# Reading an antibody interface with a HicB antitoxin

The target is a type II toxin-antitoxin system HicB family antitoxin from Selenomonadaceae.

Target sequence: MSHRFFSPAIFDPEDIGFSVYIPDTPGCMTQGDTMEEGMHMAQDAIELMLEDKRPDQYPKPSTPEVLEITGRQFVKIIKCNM

Starting antibody Fv, numbered sequentially along each chain: VH: QVQLQESGPGLVKPSETLSLTCTVSGFSVTGHFWHWVRQAPGKGLEWLGVIFGAGITLYNTPFTSRLTISVDTSKNQFSLKLSSVTAADTAVYYCARFGRGTLDHWGQGTLVTVSS VL: EIVLTQSPDFQSVTPKEKVTITCRASQSVKYNLHWYQQKPDQSPKLLIKHANTLESGIPSRFSGSGSGTDFTLTINSLEAEDAATYYCQQNIILPLTFGQGTKLEIK

Co-folded model of the target and the binder:
Amino acid sequence: MSHRFFSPAIFDPEDIGFSVYIPDTPGCMTQGDTMEEGMHMAQDAIELMLEDKRPDQYPKPSTPEVLEITGRQFVKIIKCNM
Amino acid sequence: QVQLQESGPGLVKPSETLSLTCTVSGFSVTGHFWHWVRQAPGKGLEWLGVIFGAGITLYNTPFTSRLTISVDTSKNQFSLKLSSVTAADTAVYYCARFGRGTLDHWGQGTLVTVSS
Amino acid sequence: EIVLTQSPDFQSVTPKEKVTITCRASQSVKYNLHWYQQKPDQSPKLLIKHANTLESGIPSRFSGSGSGTDFTLTINSLEAEDAATYYCQQNIILPLTFGQGTKLEIK
Repeated sequence: MSHRFFSPAIFDPEDIGFSVYIPDTPGCMTQGDTMEEGMHMAQDAIELMLEDKRPDQYPKPSTPEVLEITGRQFVKIIKCNM
Repeated sequence: QVQLQESGPGLVKPSETLSLTCTVSGFSVTGHFWHWVRQAPGKGLEWLGVIFGAGITLYNTPFTSRLTISVDTSKNQFSLKLSSVTAADTAVYYCARFGRGTLDHWGQGTLVTVSS
Repeated sequence: EIVLTQSPDFQSVTPKEKVTITCRASQSVKYNLHWYQQKPDQSPKLLIKHANTLESGIPSRFSGSGSGTDFTLTINSLEAEDAATYYCQQNIILPLTFGQGTKLEIK
């Protein structure tokens, strides 16, 4: 049985592309030259970080509304296939 | 063009606190991931930690009890403090930016010697 | 923590030779493997990002290949200025880790 896992990620625009941070999985930070790439890189990082964990060990995802966003930052939801 | 420059004392006594500052130009310090990396003489590169979002930090496990990374947005700087130093902390210290998928800009490095 | 192991640790090479340096990761880093050049008394300089993408301003004699756990940096027709220490580095998950380095010297 596959497990679907959704996590918010904070995108911070660069000159080209975005820096990406996953607040609920604090070893996961990455970047993409486009939003689509940033989302794929975030998914890869989360899936790798959690690959040895059972579903009951996954971090509880924050709702986007509680995340502290500054400046030009914004939130995207990352779908992970576990 | 992004530029990073380390500054601070080059000599620190054992058991004291090593303190360095990285001055960032060309980009806002609040918008990216800012790293400290060190290199003991003749040795390889060792990642110390990262700061971003005006205060979110992650430290490499051996340093979690001694390392503090902080940011000063008004001066566009981020800083490193390493407490209780020993001779093993003698190294060239680099600040670096994570951008475009990796550590794409590095400071020139500053040697800190821990000696009596 | 992801351990990166380079081979060889040291290599003495003749100009114009082809040089190959390998990096093995203790677990898959997919394509999030990067290569740096460090000359004496200088900071590391990015050569190749994401396994095979040459950074702007880097000579085309440098190339990278691999994915997952096994990666290669290749220098085609070595030049004297390429004498340096080379590091691989991953950043798919923290802590960021570096290989132990490969020092190239010119005969």

Every structure and outcome here comes from computer prediction, with nothing measured in a laboratory.

## Around target Tyr21 and Met29

Q: With the starting design as the template, what does VH Phe33His do?

A: It gives a poorer predicted binder. VH Phe33 rests against target Ser19, Tyr21 and Met29. The smaller, more polar histidine may suit this largely nonpolar patch less well, but the mutant cannot be placed reliably on the target.

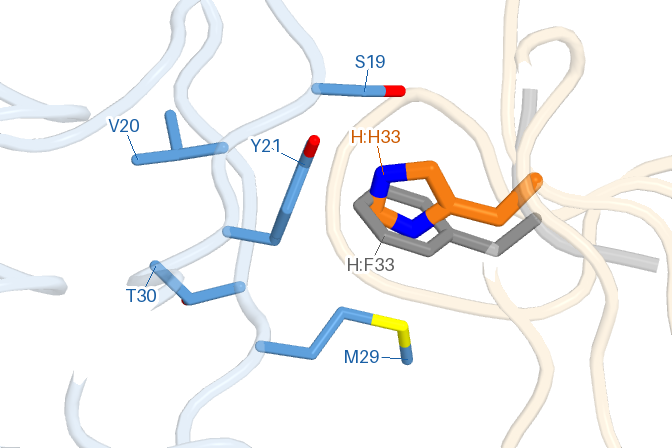
VH Phe33His near target Ser19, Tyr21 and Met29, with the old side chain gray, the new one orange and target residues blue. Here and below, any dashes link polar atoms that lie close in one sampled model; the text follows the consensus of the predictions, so the two can differ.

Q: How does VH Ile56Lys + VH Gly101Ser fare?

A: This mutant is a far poorer predicted binder. In the template, VH Ile56 lies against target Tyr21, and the VH Gly101 backbone hydrogen-bonds to target Gln31. Adding a charge at the first site or a side chain at the second could interfere, and no dependable structure emerges to tell us which.

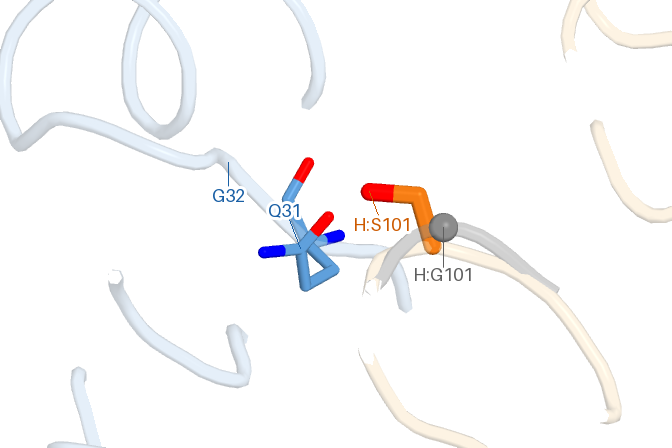
VH Gly101Ser, overlaid on the template's pose beside target Gln31 and Gly32.

Q: What about VH Ile56Leu + VL Ser28Thr?

A: Predicted binding is about level, so the template stays. Leucine keeps the contact with target Tyr21, suggesting that either branched hydrocarbon serves. VL Thr28, like the serine, only grazes target Leu48. VL Tyr31 loses its contact with target Met41 at no evident cost.

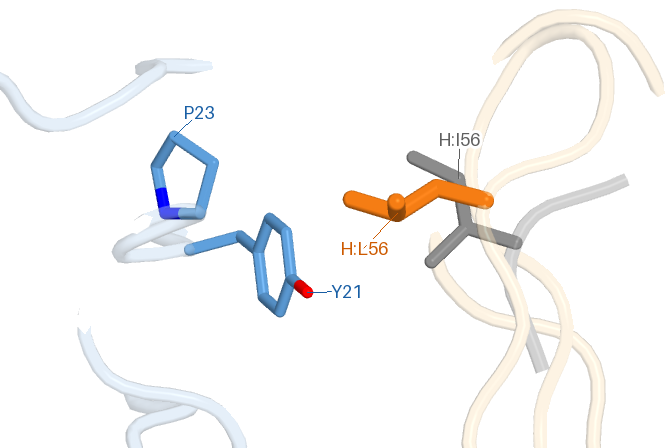
VH Ile56Leu beside target Tyr21 and Pro23.

Q: What follows from VL Asn32Pro + VL Leu94Tyr?

A: The result is a much poorer predicted binder, with no trustworthy placement. VL Asn32 only brushes target Met41, whereas VL Leu94 sits against target Gly27 and Met29 and shares a backbone hydrogen bond with that glycine. Proline could distort its loop, or tyrosine could crowd the backbone pairing.

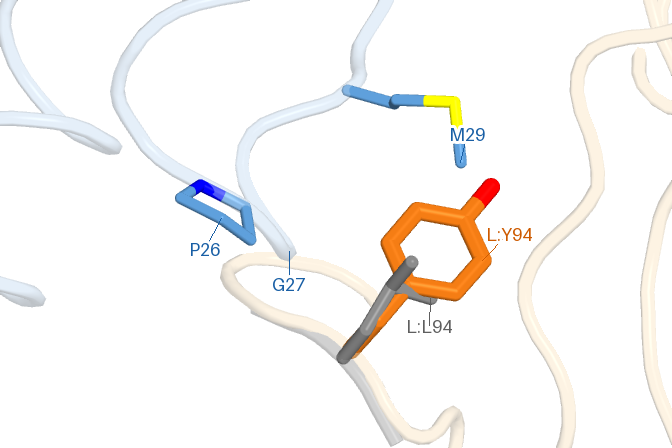
VL Leu94Tyr beside target Pro26, Gly27 and Met29.

## The VH loops and the target's strands

Q: Where does VH His32Gln + VH Gly101Ser land?

A: It is a comparable predicted binder and is not kept. VH Gln32 leans on target Glu14 as histidine does, while VH Ser101 retains the backbone bond to target Gln31 and adds side-chain bonds. Extra contacts need not bring a gain. Since serine is tolerated here, VH Lys56 becomes the likelier cause of the earlier drop.

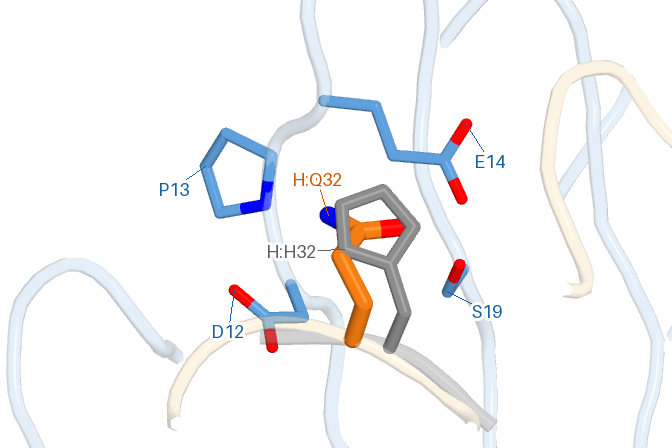
VH His32Gln near target Asp12, Glu14 and Ser19.

Q: What happens with VH Phe33Thr + VL Tyr31Ser?

A: This is probably a poorer predicted binder. VH Thr33 gives up the ring's broad contact and scarcely reaches target Met29, although VH Phe52 now meets that residue. VL Ser31 lacks the tyrosine's contact with target Met41. Lost aromatic surface is a plausible cause, but neither swap is isolated.

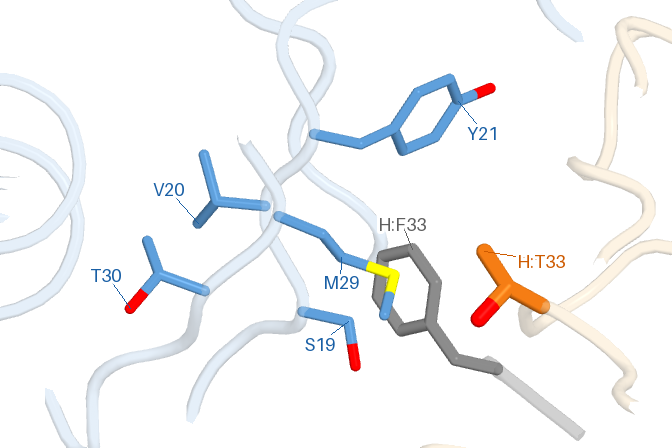
VH Phe33Thr facing target Ser19, Tyr21 and Met29.

Q: How does VH Phe33Val + VH Gly99Gln + VL Leu94Met compare?

A: It is a better predicted binder and becomes the template. VL Met94 preserves the backbone bond to target Gly27 and the packing on target Gly27 and Met29, perhaps helped by its flexibility. VH Val33 makes only glancing contacts, and VH position 99 trades a faint touch on target Glu14 for faint ones on Gln31 and Asp33.

The antibody also shifts, taking VH Phe52 from target Tyr21 to Ser19 and Met29, and VH His32 from target Glu14 to Asp15. This rearrangement may compensate for the missing ring, but no single swap can take the credit.

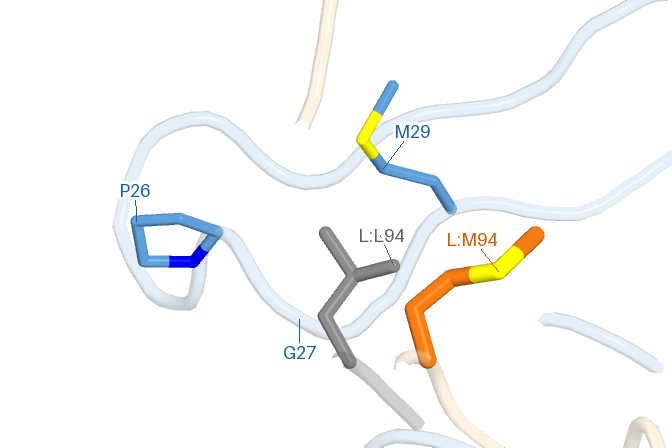
VL Leu94Met beside target Pro26, Gly27 and Met29.

Q: On this template, what does VH Gln99Lys + VH Arg100Glu + VL Ile92Leu do?

A: A far poorer predicted binder results, and its position on the target is uncertain. In the template, VH Arg100 forms a salt bridge with target Asp33, VH Gln99 skims the same area, and VL Ile92 touches target Leu48. Glutamate would put a negative charge beside the aspartate, so repulsion is a reasonable suspect, though the other swaps may contribute.

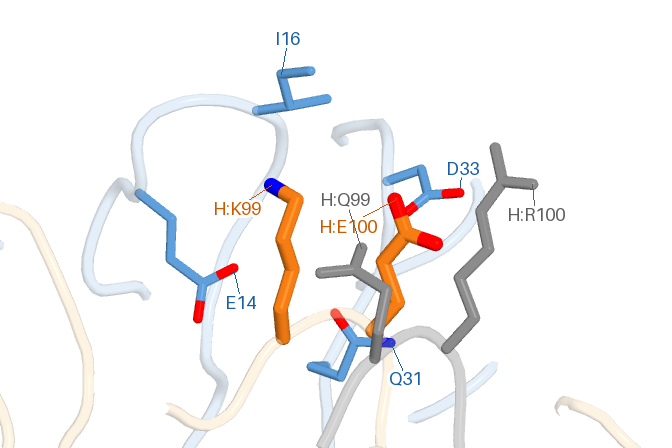
VH Arg100Glu + VH Gln99Lys near target Glu14, Ile16, Gln31 and Asp33.

Q: And VH His32Asn alone?

A: This mutant is a better predicted binder and takes over as the template. Both histidine and asparagine hydrogen-bond to target Asp15, so the contacts do not explain the gain.

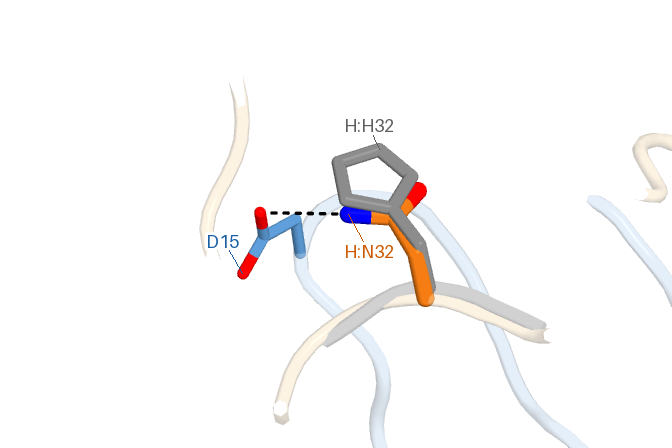
VH His32Asn beside target Asp15.

## Target Gln31 and the helix bearing Leu48

Q: What comes of VH Val33Phe + VL Gln27Met?

A: The pair makes a better predicted binder, and both swaps carry forward. Where valine hardly reaches, VH Phe33 presses on target Ser19, Met29 and Gln31. VL Met27 keeps the glutamine's contact with target Leu48 while offering it a less polar partner. VH Asn32 also moves its hydrogen bond from target Asp15 to Gln31. Improved packing at either swapped site could account for the gain.

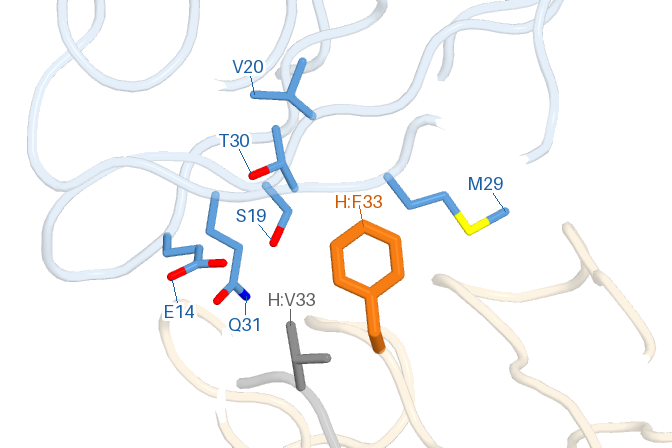
VH Val33Phe facing target Ser19, Met29 and Gln31.

Q: How does VH Asn32Gln + VL Ile92Leu turn out?

A: It is a far poorer predicted binder. VH Gln32 loses the hydrogen bond to target Gln31 and finds no stable partner, while VH Arg100 loses a salt bridge to target Glu14. VL Leu92 still meets target Leu48 and adds Ala45, which points suspicion toward the VH swap.

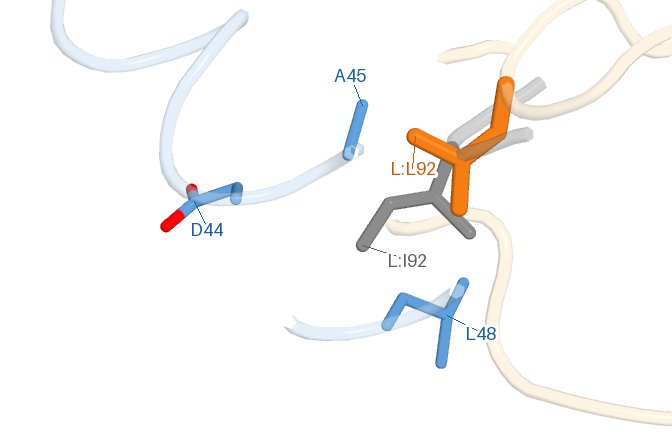
VL Ile92Leu beside target Asp44, Ala45 and Leu48.

Q: What does VH Asn32Gln do by itself?

A: Again the mutant is a much poorer predicted binder, so this swap suffices for a large drop. VH Gln32 merely grazes target Glu14, and hydrogen bonds to target Gln31 disappear from both this position and VH Arg100. In this setting, one extra methylene seems to unsettle the polar network.

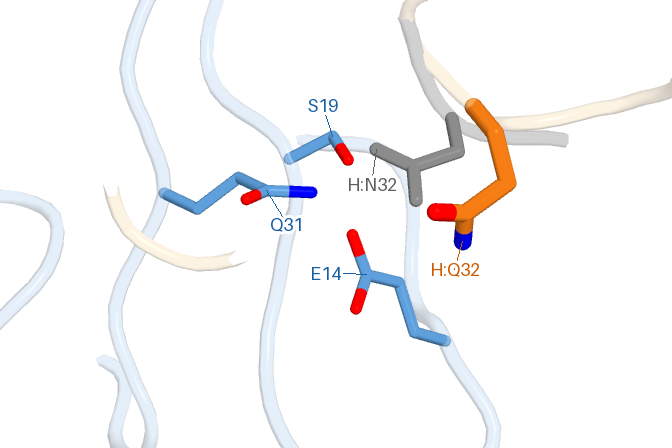
VH Asn32Gln near target Glu14, Ser19 and Gln31.

Q: What about VH Asn32Gln + VL Asn91Gly?

A: Together they give a better predicted binder, which becomes the template. VH Gln32 now keeps the hydrogen bond to target Gln31. VL Asn91 has only a faint contact with target Met41, and glycine has no lasting one. Elsewhere, the VH Gly31 backbone gains a bond to target Ser19, VL Met27 reaches target Glu51, and VL Ile92 meets target Asp44.

Only VL Asn91Gly separates this mutant from the previous one, so it makes the difference when VH Gln32 is present. It probably acts indirectly, perhaps by giving the loops room to settle.

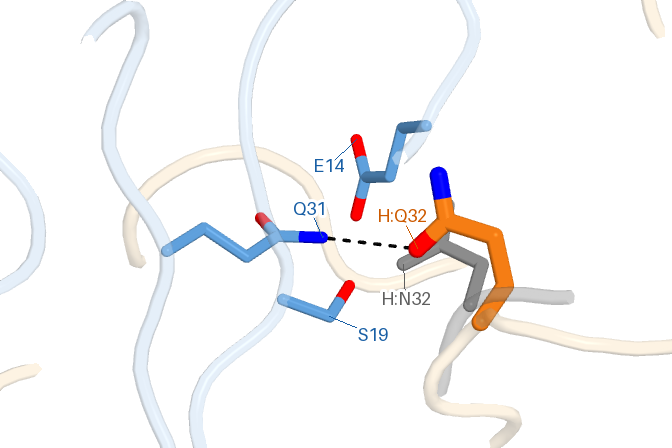
VH Asn32Gln in the double mutant, with target Glu14, Ser19 and Gln31.

## The target's acidic residues and Tyr21

Q: What is the effect of VH Arg100Ser + VL Asn32Arg?

A: The swaps yield a far poorer predicted binder. VH Arg100 forms salt bridges with target Glu14 and Asp33, and hydrogen-bonds to target Gln31 and the Ile16 backbone. Serine bonds to target Gln31, Asp33 and Glu37 but supplies no charge, and VH Gln32 loses its own bond. VL Arg32 gains packing on target Met41 and a salt bridge to Asp44, which apparently cannot offset those losses.

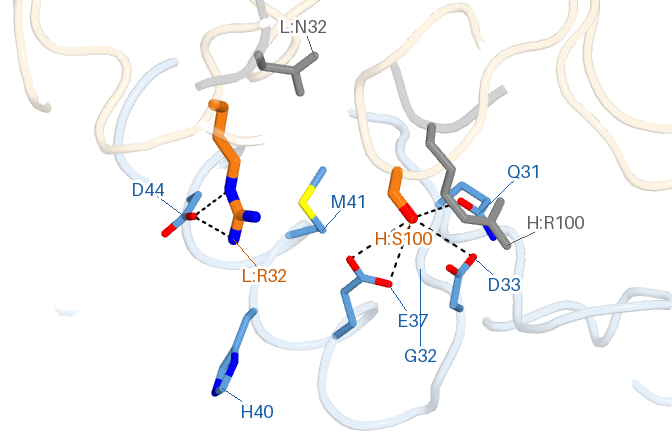
VH Arg100Ser + VL Asn32Arg with target Gln31, Asp33, Glu37, Met41 and Asp44.

Q: How does VH Ile56His fare?

A: Histidine makes a poorer predicted binder. Isoleucine lies against target Tyr21, which the new ring hardly reaches, and an added contact between VH Leu58 and target Met29 does not make up the difference. Given the earlier leucine and lysine mutants, this site seems to prefer an aliphatic side chain.

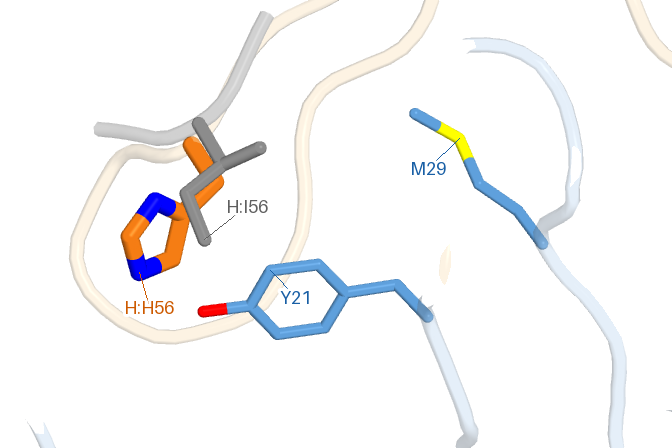
VH Ile56His near target Tyr21 and Met29.

## The whole interface

The best design overall is the template formed by VH Asn32Gln + VL Asn91Gly. A far better predicted binder than the start, it differs from it by VH His32Gln + VH Gly99Gln + VL Gln27Met + VL Asn91Gly + VL Leu94Met.

Its sequence: VH: QVQLQESGPGLVKPSETLSLTCTVSGFSVTGQFWHWVRQAPGKGLEWLGVIFGAGITLYNTPFTSRLTISVDTSKNQFSLKLSSVTAADTAVYYCARFQRGTLDHWGQGTLVTVSS VL: EIVLTQSPDFQSVTPKEKVTITCRASMSVKYNLHWYQQKPDQSPKLLIKHANTLESGIPSRFSGSGSGTDFTLTINSLEAEDAATYYCQQGIIMPLTFGQGTKLEIK

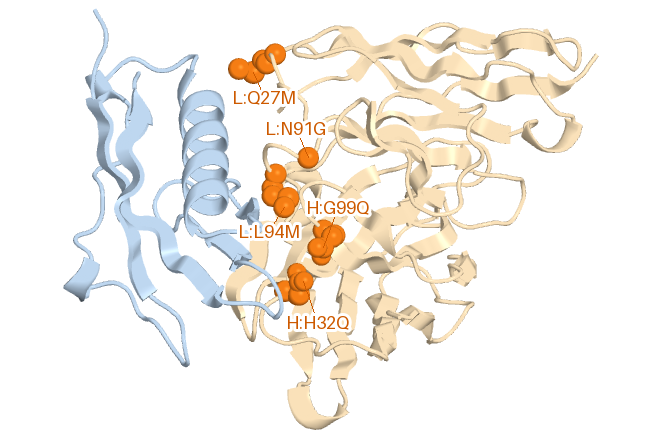
The final complex, with the target pale blue, the binder pale orange and side chains that differ from the start as orange spheres.

Along the target's strands, the predictions favor nonpolar cover for Ser19, Tyr21 and Met29, supplied by VH Phe33, VH Phe52 and an aliphatic residue at VH 56. Next to this patch, they favor a long, positive VH Arg100 between target Glu14 and Asp33, and an amide at VH 32 that bonds to target Gln31. Asparagine fills that role, as does glutamine when paired with VL Gly91.

On the VL side, the favored design places Met27, Ile92 and Ile93 against target Leu48 and pairs VL Lys30 with target Asp44. Leucine or methionine at VL 94 maintains the backbone bond to target Gly27.

The predictions argue against histidine at VH 33 or VH 56. Less directly, because the swaps come in combinations, they also discourage threonine at VH 33, lysine at VH 56, replacing VH Arg100, and pairing VL Pro32 with VL Tyr94.